The starting design is an antibody Fv set against a largely helical face of a BON domain-containing protein from a Caldilineaceae bacterium. Every structure here is a prediction, and each effect on binding is inferred from how the modelled interface scores, with nothing measured.

Target: MVRVDQNTTDRIVAWRVRDALAAHPLLGGHMAQITVIASYEGVVLDGWAHDEEVRRLAETLARRAAGARSIQTNLTMRCTRRQTFEHS

Starting design: VH: EVQLVESGGGLVQPGGSLRLSCAASGFTDDISYTHWVRQAPGKGLEWVASIDASGTSTSYADSVKGRFTISADTSKNTAYLQMNSLRAEDTAVYYCARERYSGGKFNFNFAYWGQGTLVTVSS VL: DIQMTQSPSSLSASVGDRVTITCRASQSSYSTFAWYQQKPGKAPKLLIYSDTNLQSGVPSRFSGSRSGTDFTLTISSLQPEDFATYYCQQHYILDEISTFGQGTKVEIK

Numbering is sequential along each chain. H: and L: mark the antibody's heavy and light chains, and residues without a prefix belong to the target.

Target R64 sits at the centre, forming salt bridges with H:E99 and L:E96 and touching H:Y33, H:F106 and H:F108. On one side, H:I31 and H:Y101 rest against R16, and H:S54 meets A68. On the other, L:Y30, L:I93 and L:L94 gather around L57, while L:D95 pairs with R56.

## Design 1

The mutations are Y to W at position L:30 and E to F at position L:96. The tyrosine lies against L26, E53 and L57; the glutamate touches T60 and pairs with R64. Together they are predicted to be strongly deleterious. No reliable binding mode emerges, perhaps because phenylalanine cannot balance the charge of R64, though the bulkier tryptophan may contribute.

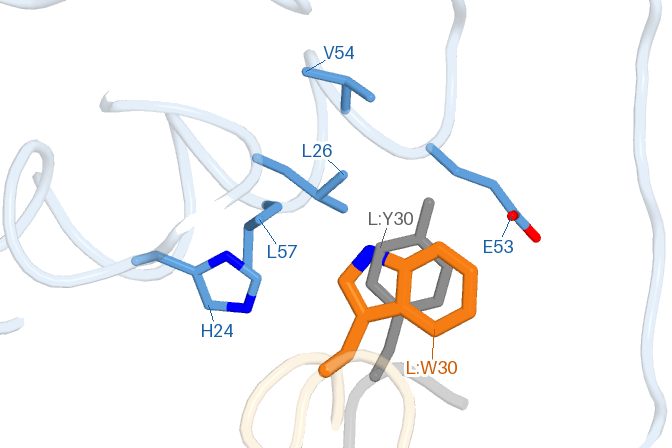
Y to W at L:30 near L26, E53 and L57, with the old side chain gray, the new one orange and target residues blue. Here and below, any dashes link polar atoms that lie close in one sampled model; the discussion ignores those that don't recur across predictions.

## Design 2

Y to Q at position H:101 replaces a ring resting on R16, and E to Y at position L:96 replaces a partner of T60 and R64. Affinity is expected to fall sharply. The antibody cannot be placed with confidence. Tyrosine's hydroxyl can hydrogen-bond, but is probably a poor substitute for a carboxylate beside arginine.

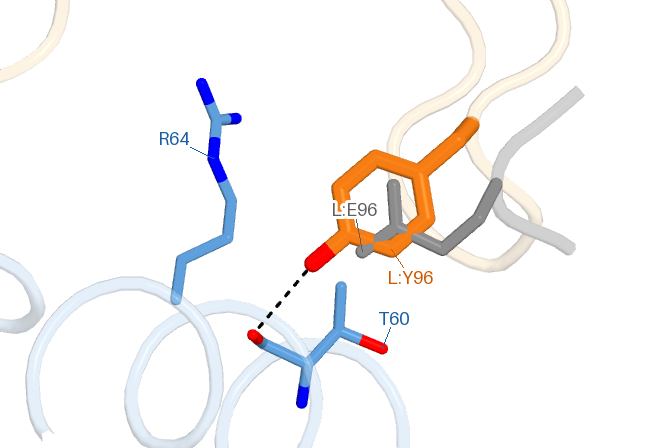
E to Y at L:96, with T60 and R64.

## Design 3

S to D at position H:57, which grazes R63, comes with F to S at position H:108, which contacts L61 and R64. The pair is predicted to be deleterious. The antibody shifts, H:D57 finds no lasting partner, and H:S108 only brushes R64. Losing the ring likely leaves a hydrophobic gap that new contacts from H:I31 and L:Y30 do not offset.

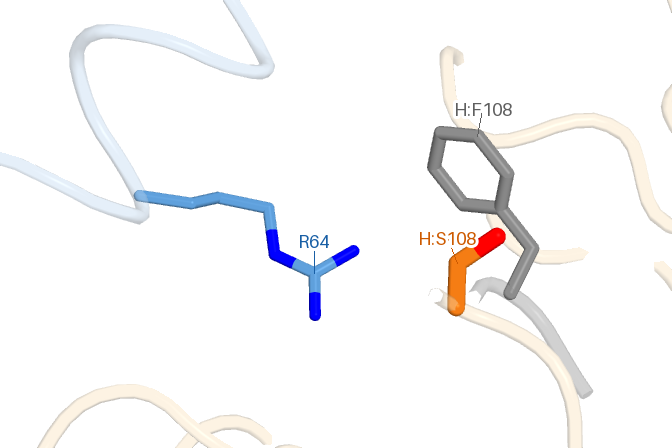
F to S at H:108 beside R64, with the old binder laid onto the new pose.

## Design 4

This design makes D to E at position H:30, marginally in contact with R16 and G67, and E to R at position L:96, the partner of T60 and R64. A large reduction in affinity is expected. The model settles on no dependable complex, plausibly because reversing the charge sets arginine against R64.

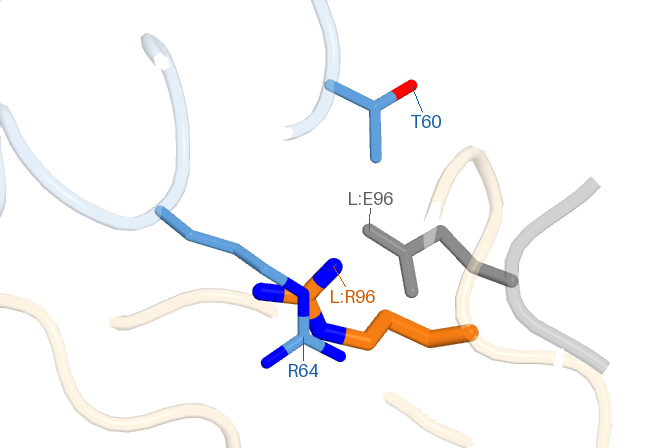
E to R at L:96 with T60 and R64, the variant laid onto the earlier pose.

## Design 5

Both mutations are Y to H: at position H:101, against R16, and at position L:30, against L26, E53 and L57. They are expected to reduce affinity. H:H101 makes no consistent contact, while L:H30 hydrogen-bonds to E53 but leaves both leucines. H:I31 also loses R16, and L:I93 loses L57. The polar gain seems not to repay the lost packing.

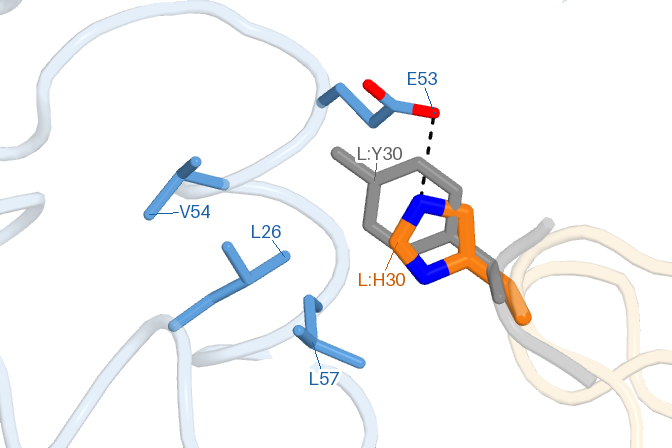
Y to H at L:30, with L26, E53, V54 and L57.

## Design 6

Y to V at position L:30 alters the contact with L26, E53 and L57. L to V at position L:94 shortens a residue that touches E53, R56 and L57 and hydrogen-bonds to R56 through the backbone. The result is predicted to be neutral, and the starting design remains the best design so far. Both valines still reach L57, and the backbone bond moves to T60. Small hydrophobic side chains may suffice here while L57 stays covered.

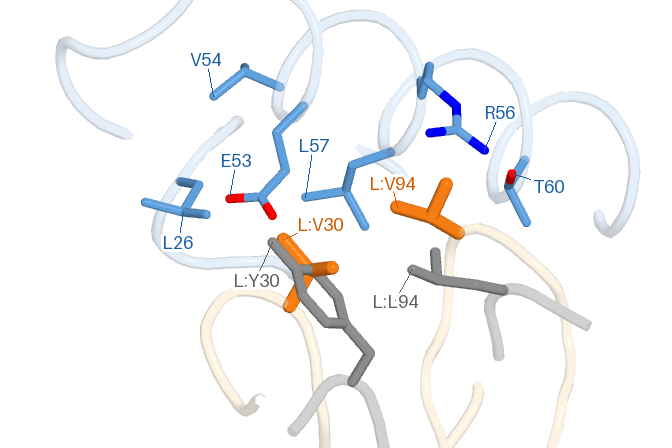
L to V at L:94 and Y to V at L:30, with E53, R56, L57 and T60.

## Design 7

In CDR-H3, G to L at position H:104 enlarges a residue skimming D19 and A20, and F to I at position H:106 replaces a ring against A20, R64 and A65. The predicted effect is deleterious. H:L104 reaches I12, and H:I106 keeps the alanines but trades R64 for R16. Either the lost ring or the lost flexibility of glycine could be responsible.

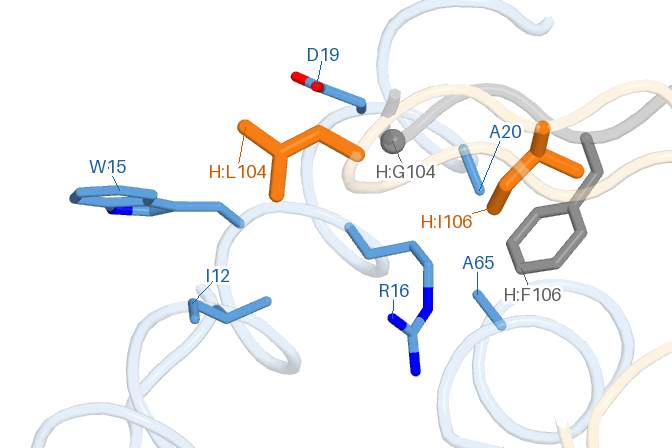
F to I at H:106 and G to L at H:104 near I12, R16, A20 and A65, the old binder laid onto the new pose.

## Design 8

S to M at position H:54, next to A68, joins Y to Q at position H:101, next to R16. This combination is expected to reduce affinity. Neither new side chain holds on to the target, and L:E96 loses T60, although H:I31 gains A65. The flexible replacements apparently give up contacts without finding their own.

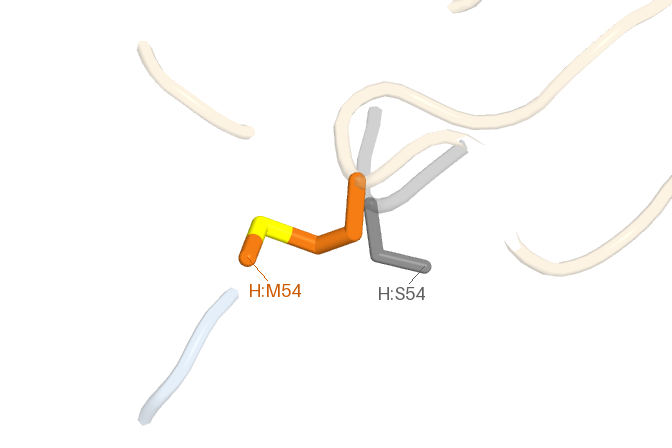
S to M at H:54, the old binder laid onto the new pose, with no target residue close enough to draw.

## Design 9

The mutations are D to R at position H:30, at the fringe of R16 and G67, and I to W at position L:93, against L57 and T60. They are predicted to be severely deleterious. The binding mode becomes uncertain. Tryptophan may be too large for this spot on the helix, or the added arginine may repel R16.

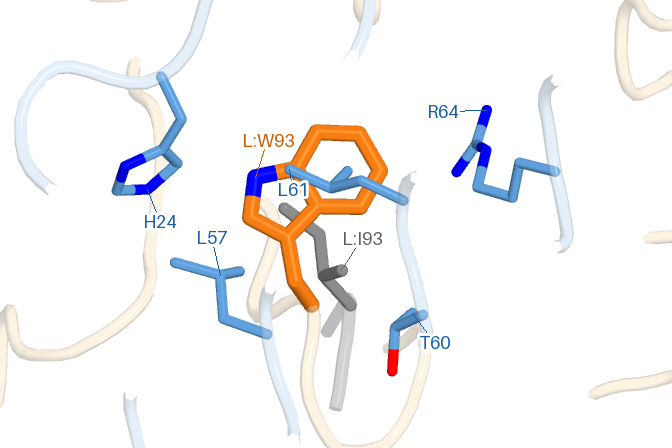
I to W at L:93, with L57, T60, L61 and R64.

## Design 10

I to M at position H:31 changes a contact with R16, and Y to R at position L:30 changes those with L26, E53 and L57. Affinity is expected to drop steeply. Yet H:M31 adds R64, A65 and G67, and L:R30 forms salt bridges with D51 and E53. The cost may lie nearby: L:R30 and L:I93 both leave L57, and L:L94 loses its backbone bond to R56.

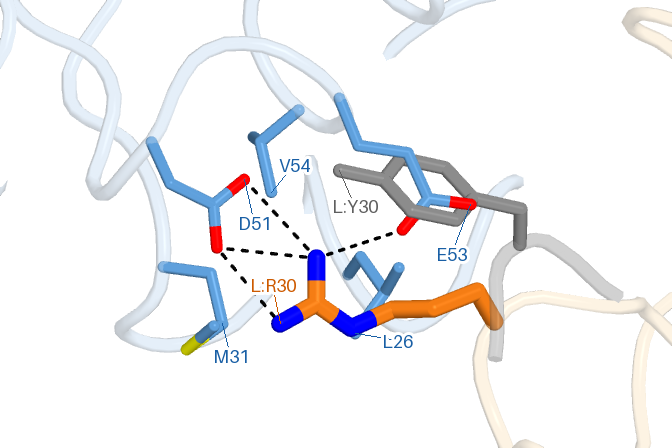
Y to R at L:30 with L26, D51 and E53, the old binder laid onto the new pose.

## Design 11

Y to V at position H:33, beside R64, accompanies I to V at position L:93, beside L57 and T60. The prediction is deleterious. H:V33 still touches R64, and L:V93 contacts L57 and L61 and gains a backbone bond to R64. However, the antibody moves, separating R64 from H:E99 and H:F106, and R16 from H:Y101. That broken salt bridge is a likely cost.

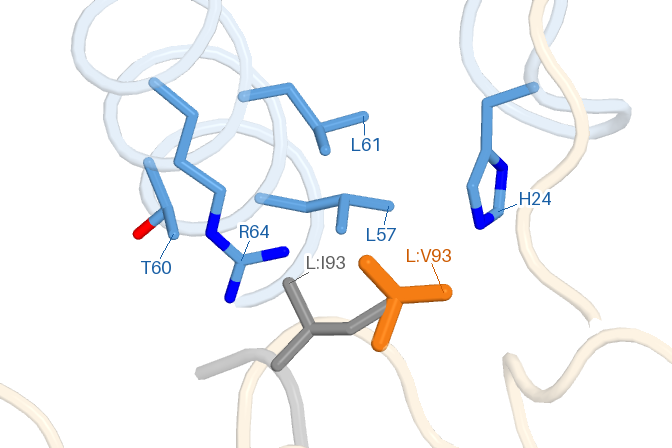
I to V at L:93, with L57, T60, L61 and R64.

## Design 12

CDR-L3 takes I to N at position L:93, which meets L57 and T60, and E to L at position L:96, which meets T60 and pairs with R64. The mutations are expected to reduce affinity greatly. No trustworthy complex is found. A polar group facing leucine and a hydrophobic one facing arginine probably both mismatch the surface.

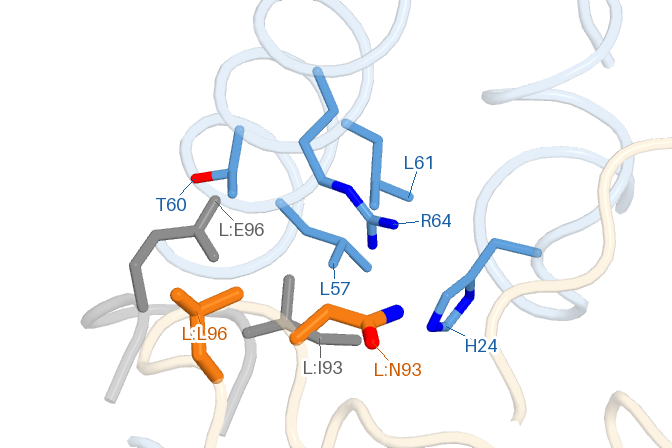
I to N at L:93 and E to L at L:96, with L57, T60 and R64.

## Design 13

F to Y at position H:106 adds a hydroxyl to the ring touching A20, R64 and A65. D to E at position L:95 lengthens the salt-bridge partner of R56. These conservative changes are predicted to be deleterious. H:Y106 retains only R64, and L:E95 hardly reaches R56. The alanine patch may disfavor a hydroxyl, and the salt bridge may depend on side-chain length.

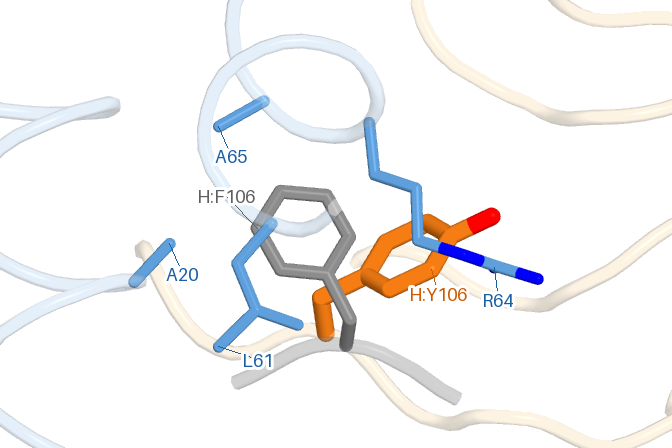
F to Y at H:106, with A20, L61, R64 and A65.

## Design 14

Y to E at position H:33 and E to D at position L:96 both change neighbors of R64, the latter also touching T60. A marked reduction in affinity is expected. Both new acids form salt bridges with R64, but L:D96 lacks the T60 contact. With H:E99 already present, acids may be overcrowded here, though the contacts alone do not explain so large a loss.

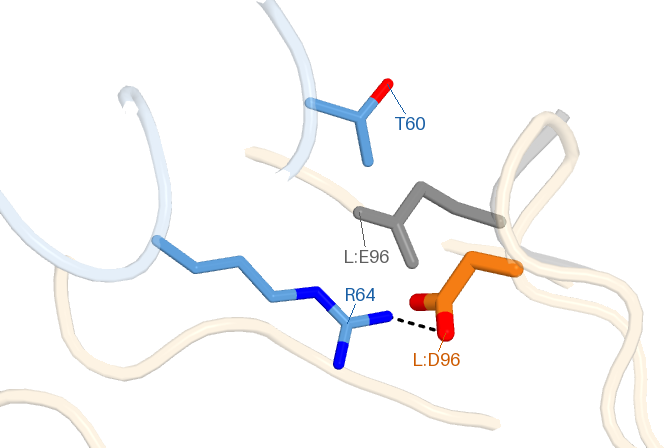
E to D at L:96, with T60 and R64.

## Design 15

CDR-H2 takes A to G at position H:53, which has no regular target contact, and S to R at position H:57, which grazes R63. The pair is predicted to be beneficial, making this the best design so far, and both mutations carry forward. H:G53 stays off the target, while H:R57 lies against R63. Arginines can stack despite their like charges, and glycine may ease the loop into place, but neither effect is isolated.

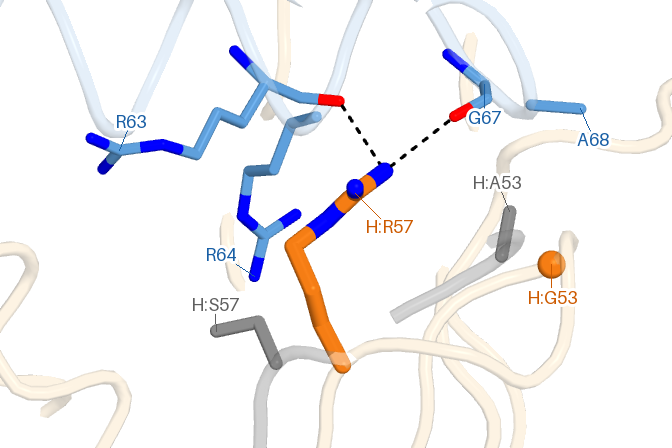
S to R at H:57 and A to G at H:53, with R63, R64, G67 and A68.

## Design 16

F to I at position H:108 replaces the ring against L61 and R64, and Y to M at position L:30 replaces the one against L26, E53 and L57. Relative to design 15, this is predicted to be strongly deleterious. L:M30 keeps the same partners, but H:I108 loses L61, which L:I93 picks up, and L:E96 loses T60. As in design 3, the space beside L61 seems to suit phenylalanine better.

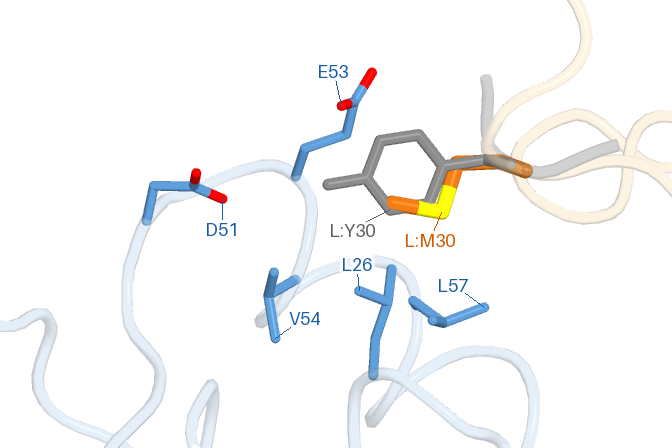
Y to M at L:30, with L26, E53 and L57.

## Design 17

Y to P at position H:33, against R64, is paired with K to R at position H:105, against A23. They are expected to enhance affinity, and both are kept in what becomes the best design so far. Each new residue retains its predecessor's partner, and H:S54 gains G67. Proline might stiffen CDR-H1 without adding charge near R64, but the contacts leave the gain, and each mutation's share, largely unexplained.

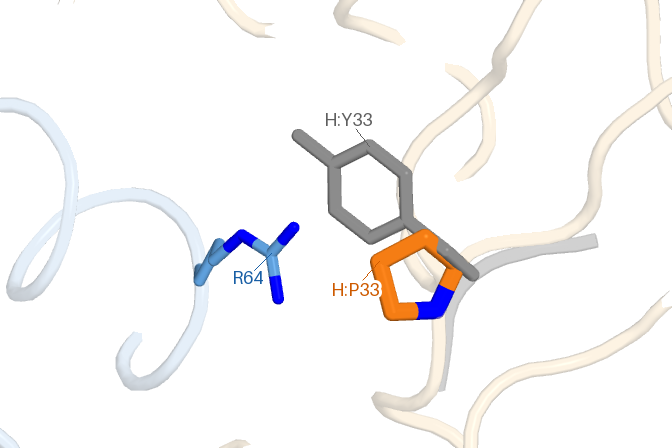
Y to P at H:33, with R64.

## Design 18

R to N at position H:57 replaces the arginine lying against R63, and E to W at position L:96 replaces the partner of T60 and R64. Compared with design 17, affinity is expected to be greatly reduced. The model offers no convincing placement, as with every other non-acidic residue tried at L:96. The missing salt bridge is the likelier cause, though H:N57 may add to it.

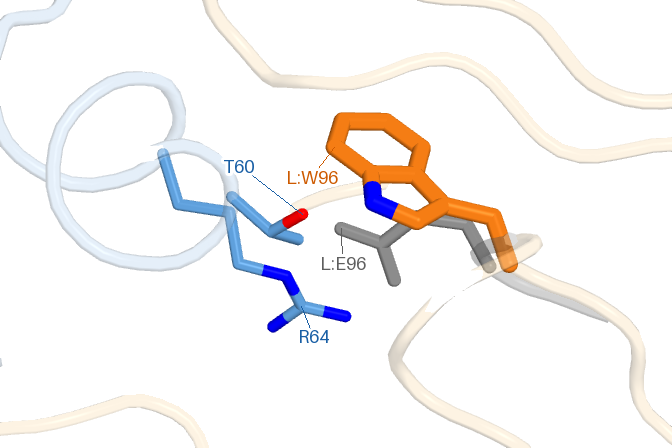
E to W at L:96 with T60 and R64, the variant laid onto the earlier pose.

## The best design and what the target favors

Design 17 is the best overall, carrying H:G53, H:R57, H:P33 and H:R105. Its interface is modelled with confidence and is predicted to be much better than the starting one.

Final design: VH: EVQLVESGGGLVQPGGSLRLSCAASGFTDDISPTHWVRQAPGKGLEWVASIDGSGTRTSYADSVKGRFTISADTSKNTAYLQMNSLRAEDTAVYYCARERYSGGRFNFNFAYWGQGTLVTVSS VL: DIQMTQSPSSLSASVGDRVTITCRASQSSYSTFAWYQQKPGKAPKLLIYSDTNLQSGVPSRFSGSRSGTDFTLTISSLQPEDFATYYCQQHYILDEISTFGQGTKVEIK

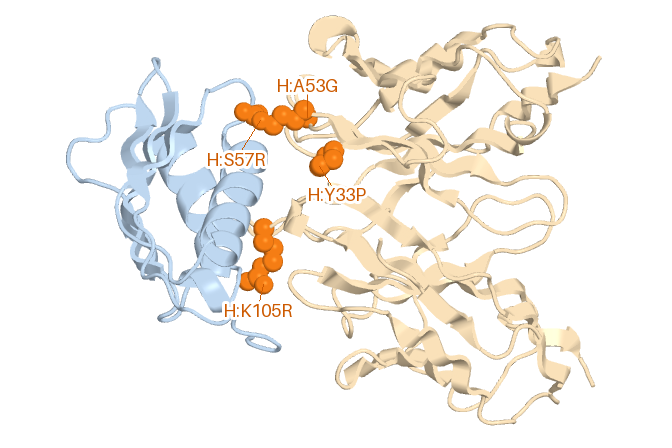
The final complex, with the target pale blue, the binder pale orange and side chains that differ from the start as orange spheres.

The predictions favor a mixed setting for R64: glutamates at H:99 and L:96 for its charge, and phenylalanines at H:106 and H:108 alongside it, also covering A20, A65 and L61. Around L57 they favor hydrophobic side chains, with isoleucine at L:93 and either the original tyrosine and leucine or a pair of valines at L:30 and L:94. R56 appears best served by aspartate at L:95.

The predicted gains come around this core, from arginine at H:57 with glycine at H:53, and proline at H:33 with arginine at H:105. Since all mutations come in pairs, individual preferences remain inferences. The predictions argue against replacing L:E96, shrinking the CDR-H3 phenylalanines, crowding another acid against R64, or giving up coverage of L57 for new polar contacts.